# Fitting a minibinder to an NTF2 family protein

The target is a nuclear transport factor 2 (NTF2) family protein from Alteromonadales, and the sequence used may be just one domain of it. The site spans helix, strands and loops, with many aromatic side chains and several charged ones. The binder is a helical miniprotein of 87 residues.

Target sequence: MKTTRTIMASAFLSLLSVGVMAKADCTADCQLSKVNQYFDALDTVSYKGSTVADIDALIGLMHDEVKYEHVEYLANFDKPAWRRAFLRNHESGRYDSATNREIRVLRTIPGKNHVAVEYAYGFNQADGSWQRQEPRLAVFGFKEGKISLIRELW

Starting binder: RRRRRELLRELAEDFASFSDDEKLAAFRSLIRAFRSDSPDDDDDDERDMLREFVQDVIEFIAGGGLHDLSDDLRDAARELIRLLARR

Structure prediction before any mutation:
Amino acid sequence: MKTTRTIMASAFLSLLSVGVMAKADCTADCQLSKVNQYFDALDTVSYKGSTVADIDALIGLMHDEVKYEHVEYLANFDKPAWRRAFLRNHESGRYDSATNREIRVLRTIPGKNHVAVEYAYGFNQADGSWQRQEPRLAVFGFKEGKISLIRELW
Amino acid sequence: RRRRRELLRELAEDFASFSDDEKLAAFRSLIRAFRSDSPDDDDDDERDMLREFVQDVIEFIAGGGLHDLSDDLRDAARELIRLLARR
């Protein structure tokens, strides 16, 4: 009887916990983690040997209502269109030459459901150094624990 | 006119297979052509081809295509897009 009540109580609490956790706020630490996951996933997709599953992992970080914007190149993509952009480049072999690039976050400024990010592409050298390229500015927005905006400002 | 359409058609069909040098040369050729003779508002086919080509370039960029481009190619792409979007 004690074991049966404990099991039922645990199952009931587990179901409630799942529901509550699904609605839990994504605070600044959560948002910074999502930014880092995004750049790691972007590196993976943009490398030789990447797969469609890698593209789906990247896109899976995005809210269904995500907007990808690049101000200087007038890009404005929703989630399906942005997935198609990665698929097209993957299928054409665009990523086949990338082998030593690493994207690093340099600085973040958290705001309300947004994070301003200074990041850079760079190339890992044989001596262990990371040859940084020009820093770039992006703003990330968040909704329901997922990335809902990436606005590139470079 | 007919030369611009032929170039746009080639780019639309073969853009992904062009080398970066070929892309750069094509972008510079289009920039020169449209600086001297803006897109014709009366030519619906040319306007549709230009929109489609610009969208192809923007899609290439959004899918991470910029990461391996030279500065010259990035600058030329940006200039071409902005030149054509001013219409």

Every structure here, and every rise, fall or lack of change in affinity, is a computed estimate rather than a measurement. Each mutant is built on the best design so far and compared with it, and all substitutions are in the binder.

## Helix 3 and the hydrophobic surface

In helix 3, binder Ile58 packs against target Leu74, Ala75 and Phe77, while Ala62 touches target Tyr68 and Phe77 and hydrogen-bonds through its backbone to target Trp82. Binder Arg78, in helix 4, contacts target Glu72 and Tyr73. What does I58V + A62P + R78Q do?

Prediction: Affinity falls sharply, and no reliable bound structure emerges. Proline may distort helix 3 where it meets the target, though the three effects cannot be separated.

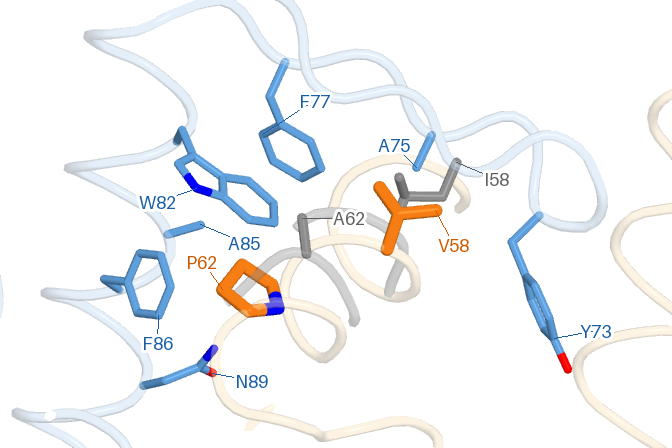
A62P and I58V near target Phe77 and Trp82, with old side chains in gray, new ones in orange and target residues in blue. Dashes in these pictures mark polar contacts in a single prediction; the text goes by what most predictions agree on, which may be fewer bonds.

Binder Gly63 ends helix 3, its backbone hydrogen-bonded to target Asn89 and Tyr95. How does G63T fare?

Prediction: Affinity falls. Threonine still bonds to both and adds packing on target Ala85 and Phe86, but binder Asp20 loses its salt bridge to target Arg94, and binder Phe60 its backbone bond to Asn89. The side chain probably nudges its neighbours out of place.

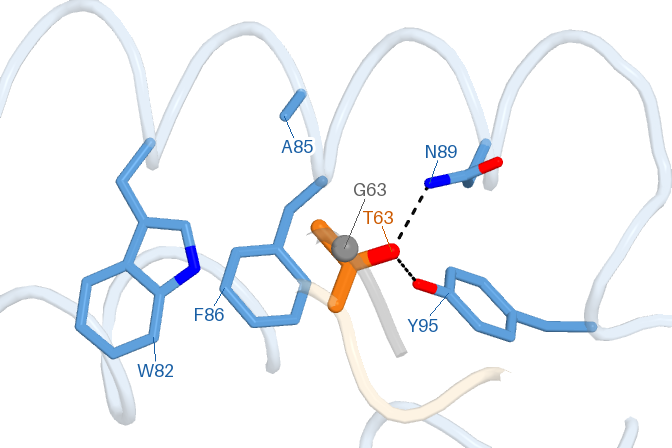
G63T among target Ala85, Phe86, Asn89 and Tyr95.

In the loop after helix 3, binder Gly65 makes a backbone hydrogen bond to target Arg94, which binder Leu69 only grazes. With the hydrophobic contact at Ile58 also changed, what follows from I58E + G65Q + L69D?

Prediction: There is a large fall in affinity, and the binder's placement becomes uncertain. Burying a charge at 58 or restricting the loop at 65 could be responsible.

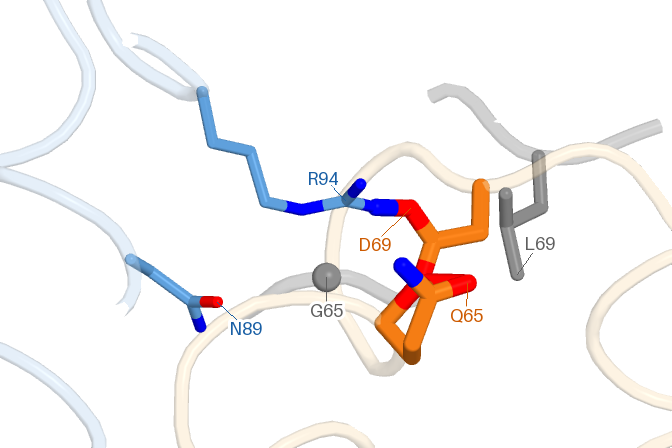
G65Q and L69D near target Asn89 and Arg94.

## Helix 4 and target Glu72 to Leu74

Binder Ile81 rests on target Tyr73 and Leu74. What is the effect of I81Q?

Prediction: Affinity drops steeply, leaving no dependable model of the complex. A polar amide is probably a poor replacement for a hydrophobic side chain against these greasy surfaces.

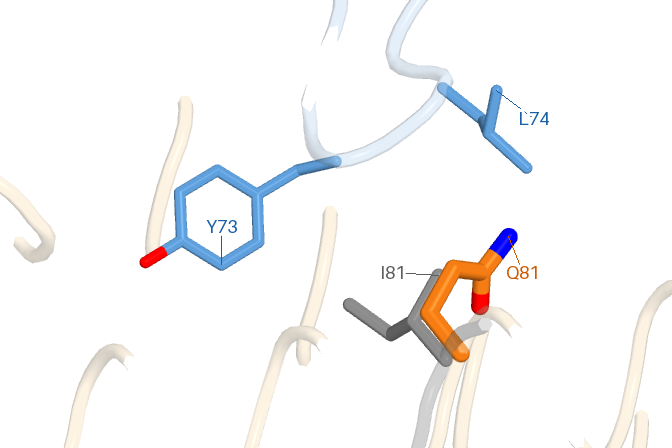
I81Q beside target Tyr73 and Leu74.

Binder Ile58 shares target Leu74 with Ile81. Its neighbour Glu59 packs on target Phe77 and Ala85 and forms a salt bridge with target Arg88, while binder Leu69 brushes target Arg94. What about I58L + E59P + L69A?

Prediction: Affinity falls a long way, with no convincing binding mode. Proline is the likeliest cause, since it removes the charge and interrupts helical hydrogen bonding, but it is not tested alone.

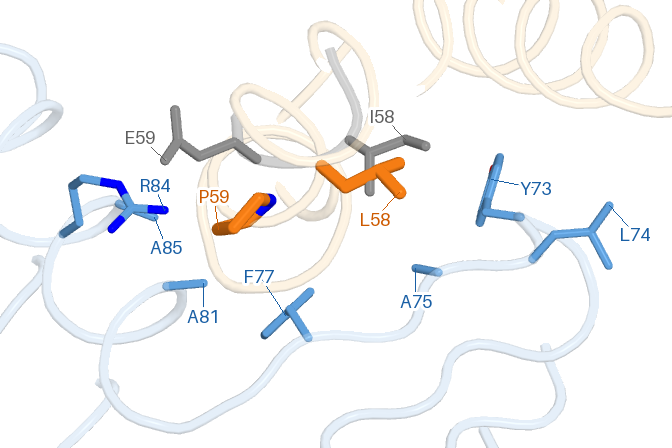
E59P and I58L near target Leu74, Ala75, Phe77 and Ala85.

Binder Arg78 lies against target Glu72 and Tyr73 and hydrogen-bonds to the tyrosine. How does R78H compare?

Prediction: Affinity is about the same, so the starting design stays. Histidine packs on the same residues and hydrogen-bonds to Glu72 instead, apparently an even trade.

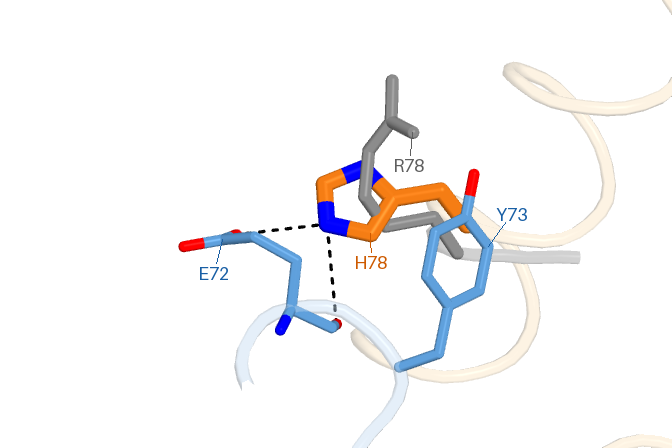
R78H beside target Glu72 and Tyr73.

Binder Arg82 packs on target Glu72, forms a salt bridge with it and bonds to its backbone. Elsewhere, binder Lys23 sits near the like charge of target Arg94, and binder Asp56 packs and pairs with target Arg88. What comes of K23R + D56S + R82H?

Prediction: Affinity holds steady, and the mutant is not kept. His82 retains the backbone bond and packs on target Leu74, while binder Arg78 takes over the Glu72 salt bridge. Ser56 hardly reaches Arg88, and Arg23 still faces a positive charge. Gains and losses may cancel.

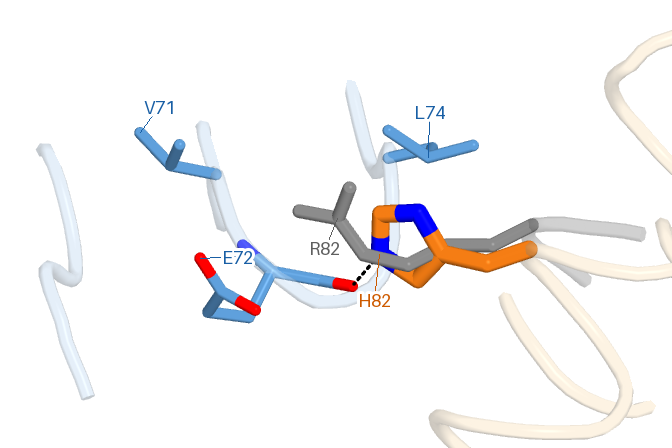
R82H near target Val71, Glu72 and Leu74.

What happens with R82L, which replaces binder Arg82 and its polar contacts to target Glu72 with a hydrocarbon side chain?

Prediction: No real change in affinity results, and leucine is not adopted. It packs on target Leu74, and binder Arg78 again pairs with Glu72, which may compensate for the lost bonds.

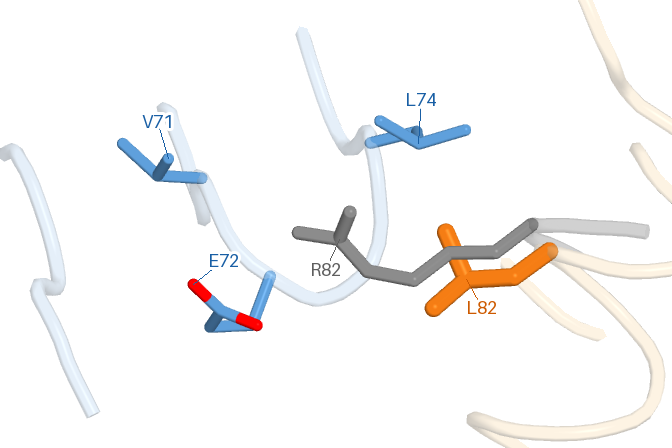
R82L near target Val71, Glu72 and Leu74.

## Helix 3 and the following loop

Binder Gly63 bonds to target Asn89 and Tyr95, binder Gly65 to target Arg94, and binder Arg82 to target Glu72. What is expected of G63L + G65Q + R82D?

Prediction: Affinity falls heavily. Leu63 packs on target Tyr68, Phe77, Trp82 and Ala85, Gln65 skims target Arg101 and Tyr121, and Asp82 makes no lasting contact. The backbone bonds of both glycines vanish, as do those of binder Phe60 and Arg74, and binder Ala62 switches its bond from Trp82 to Tyr68. Added bulk seems to shift the binder, and Glu72 may also repel the aspartate.

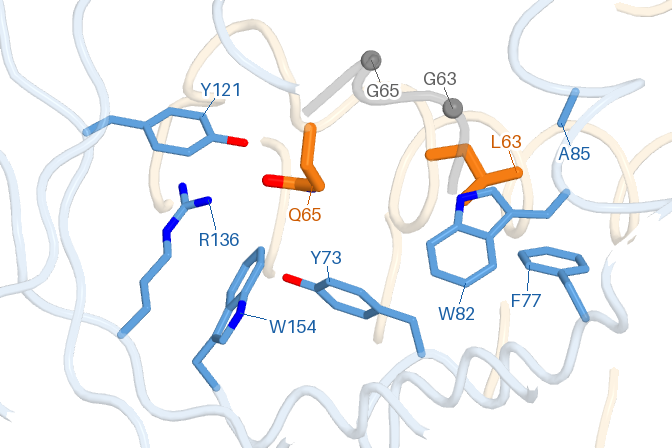
G63L and G65Q with target Tyr73, Phe77, Trp82, Ala85 and Tyr121.

G63A adds just a methyl group where binder Gly63 meets target Asn89 and Tyr95. Which way does affinity go?

Prediction: It falls. Alanine packs on target Ala85 and Phe86 and keeps the Tyr95 bond, and binder His67 gains contact with target Trp154. However, the bond from position 63 to Asn89 is lost, along with that from binder Ala62 to target Trp82. Even a methyl appears to disturb this close fit.

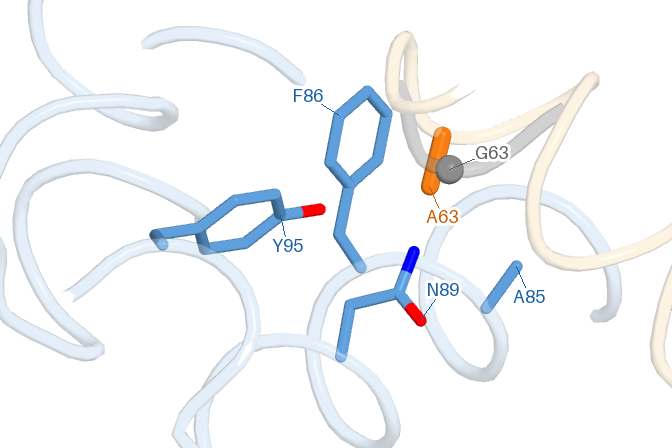
G63A among target Ala85, Phe86, Asn89 and Tyr95.

In the loop, binder Leu66 packs on target Tyr73 and Trp154, and binder Asp68 lightly touches target Arg94, Ser97, Ala98 and Arg101. Binder Arg78 contacts target Glu72 and Tyr73. How does L66V + D68I + R78Y turn out?

Prediction: Affinity is essentially unchanged, and the starting design stands. Val66 keeps only Trp154, Ile68 packs on Arg94 and Ala98, and Tyr78 behaves much as histidine does there. Binder His67 reaches target Leu42, but binder Arg74 loses its backbone bond to Tyr73. New packing may offset these losses.

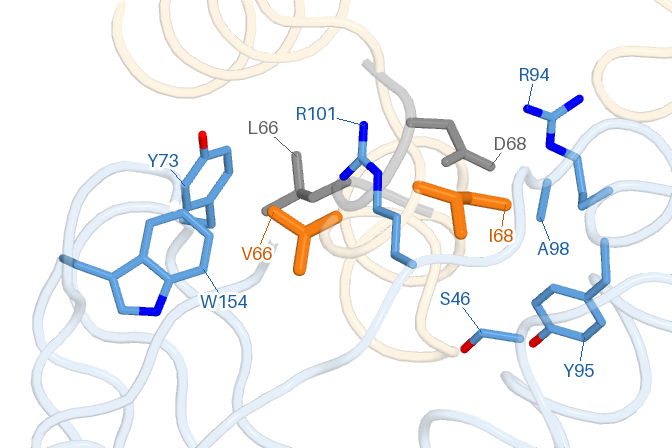
D68I and L66V near target Tyr73, Arg94, Ala98 and Trp154.

Binder Lys23 is near target Arg94, binder Leu66 spans target Tyr73 and Trp154, and binder Arg78 lies on target Glu72. What does K23R + L66A + R78E give?

Prediction: The fall in affinity is large, and the complex cannot be modelled with confidence. Alanine may be too small for the aromatic contacts, and Glu78 would face another acid. Either could contribute.

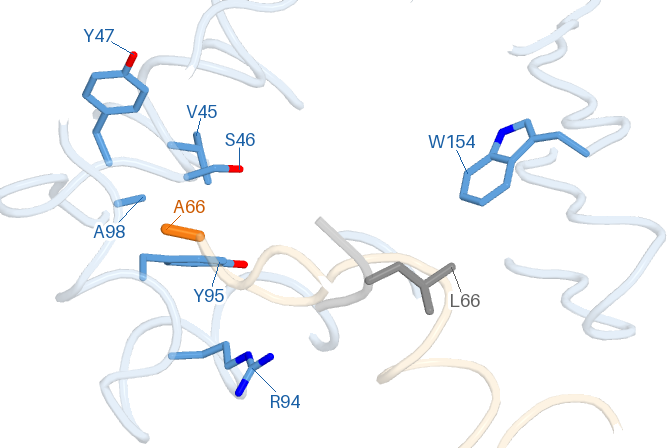
L66A, with the mutant laid onto the earlier design's pose, near target Tyr47, Tyr95 and Trp154.

Binder Ile58 sits against target Leu74, Ala75 and Phe77. What does the aromatic substitution I58F do?

Prediction: Affinity plunges, and no trustworthy bound arrangement is found. The rigid ring is probably too bulky for this spot, however hydrophobic it is.

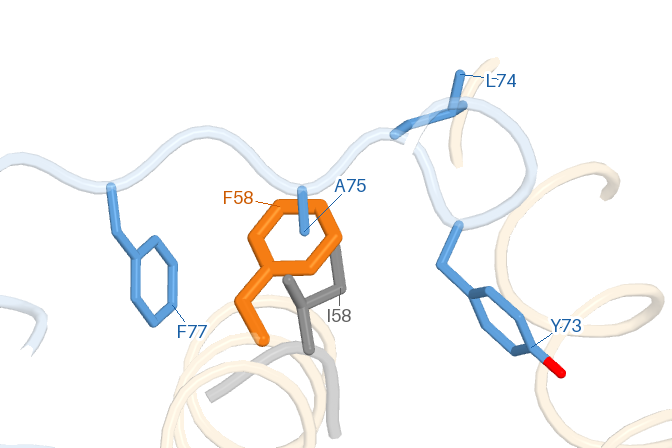
I58F beside target Tyr73, Leu74, Ala75 and Phe77.

## Contacts with target Glu72 and Arg94

Binder Arg82 engages both the charge and the backbone of target Glu72. What is the effect of R82H by itself?

Prediction: Affinity rises, making this the best design so far. His82 keeps the backbone bond and packs on target Leu74, and binder His67 gains a backbone bond to target Arg94. Histidine may succeed by combining hydrogen bonding with packing, whereas leucine offers only packing. The earlier neutral result suggests that K23R, D56S or both cancelled this benefit.

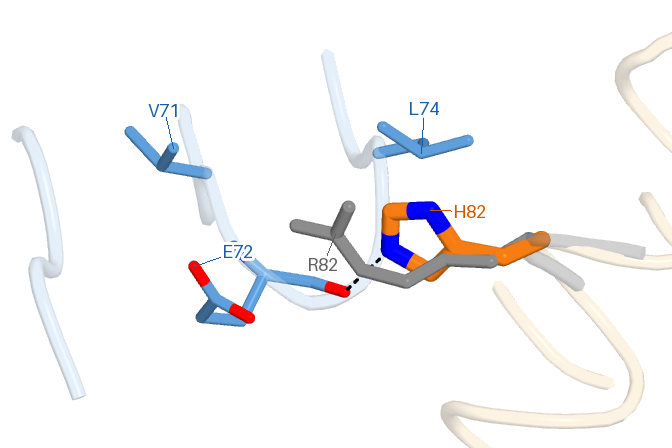
R82H with target Val71, Glu72 and Leu74.

In this design, binder Asp20 pairs with target Arg94, binder Asp68 packs on target Phe123, and binder His82 contacts target Glu72 and Leu74. What about D20E + D68E + H82I?

Prediction: Affinity falls greatly. Glu68 forms a salt bridge with target Arg101, but neither Glu20 nor Ile82 holds a stable contact, and binder His67 loses its bond to Arg94. The new charge pair seems insufficient to repay those losses.

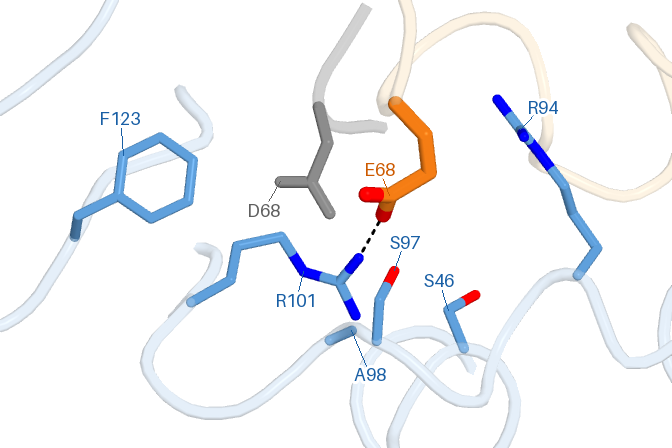
D68E near target Arg94, Arg101 and Phe123.

## The aromatic surface and its borders

Binder Ala16 just reaches target Ser92, and binder Ile58 packs on target Leu74, Ala75 and Phe77. Binder His67 touches target Ser46, Tyr95, Arg101 and Tyr121, besides its backbone bond to target Arg94. How does A16V + I58Q + H67W perform?

Prediction: A rise in affinity makes this the best design so far, and all three substitutions carry forward. Val16 packs on Ser92, and Trp67 keeps only the contact with Tyr121. Gln58 still packs on Ala75 and Phe77 while hydrogen-bonding to the backbone of target Tyr73 and Leu74. Those bonds plausibly help, but credit cannot be assigned to any one substitution.

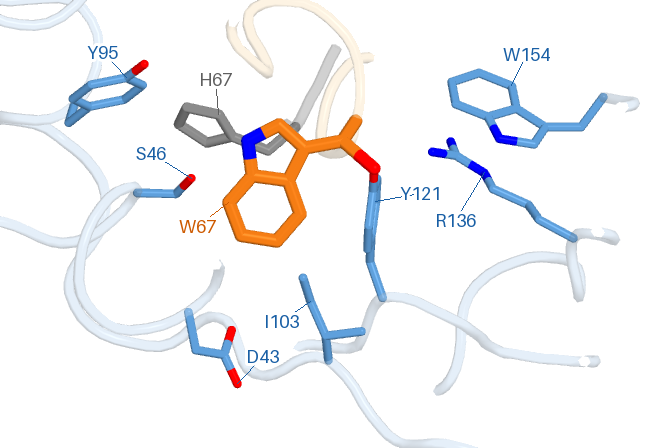
H67W near target Tyr95, Tyr121, Arg136 and Trp154.

Binder Gln58 now both packs against the target and bonds to its backbone. What does Q58V do?

Prediction: Affinity falls, so glutamine stays. Valine still touches target Ala75 and Phe77 but cannot make the side-chain hydrogen bonds, and binder Arg74 loses its packing on target Trp154. This supports a role for the amide, although the comparison is with valine and not the original isoleucine.

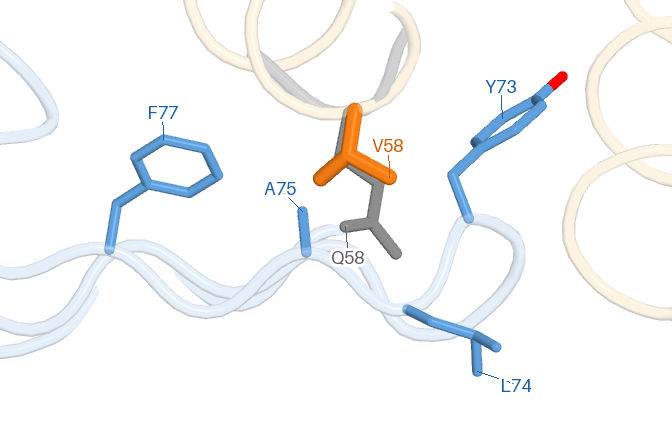
Q58V beside target Tyr73, Leu74, Ala75 and Phe77.

Binder Gly63 still bonds through its backbone to target Asn89 and Tyr95. How does G63T fare in this background?

Prediction: Affinity falls here too. Threonine again bonds to both and packs on target Ala85 and Phe86, but the salt bridges from binder Asp20 to target Arg94 and from binder Asp56 to target Arg88 disappear. As before, local packing seems to cost contacts elsewhere.

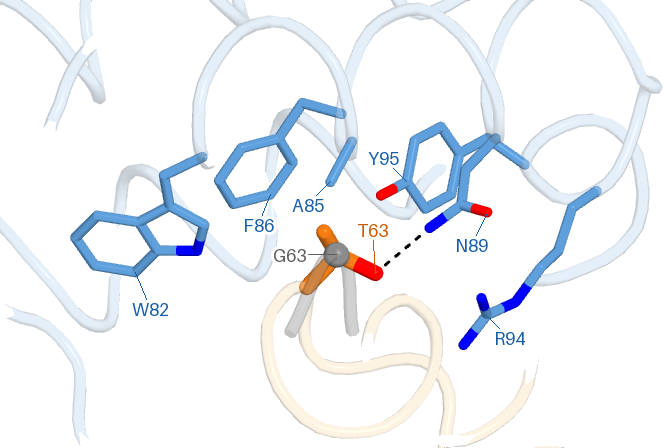
G63T among target Ala85, Phe86, Asn89, Arg94 and Tyr95.

## What the target wants

The best design overall carries A16V + I58Q + H67W + R82H. Its predicted affinity is far above that of the starting binder, and its interface is modelled with confidence.

Final binder: RRRRRELLRELAEDFVSFSDDEKLAAFRSLIRAFRSDSPDDDDDDERDMLREFVQDVQEFIAGGGLWDLSDDLRDAARELIHLLARR

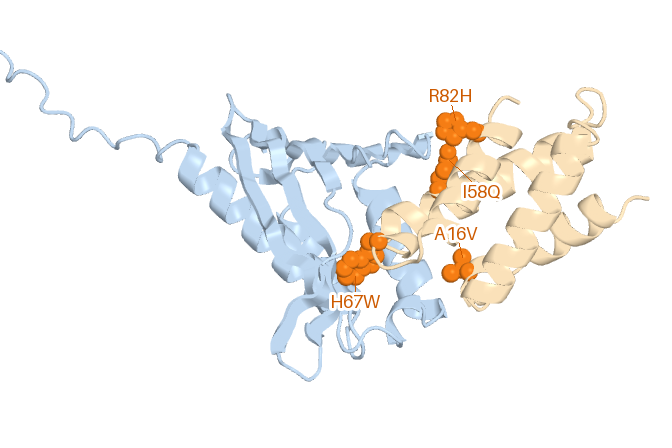
The final complex, with the target in pale blue, the binder in pale orange and side chains that differ from the start as orange spheres.

The predictions favor an intact helix 3 lying close against the target. Binder position 63 does best as glycine, whose backbone bonds to target Asn89 and Tyr95. Position 58 suits glutamine, which packs on target Ala75 and Phe77 while bonding to the neighbouring backbone. Binder Ala62 and Gly65 also supply backbone bonds, and Asp20, Asp56 and Glu59 pair with target Arg94 or Arg88, though none of these is tested alone.

In helix 4, the predictions favor hydrophobic isoleucine at 81, against target Tyr73 and Leu74, and histidine at 82, bridging target Glu72 and Leu74. Position 78 accepts arginine or histidine, and possibly tyrosine. Binder Val16, Leu66 and Trp67 provide further packing, with their individual contributions unresolved.

The predictions argue against a side chain at 63, phenylalanine at 58 and glutamine at 81. Less certainly, because they appear only in combinations, they also disfavor proline in helix 3, glutamine at 65, alanine at 66 and acidic residues facing target Glu72.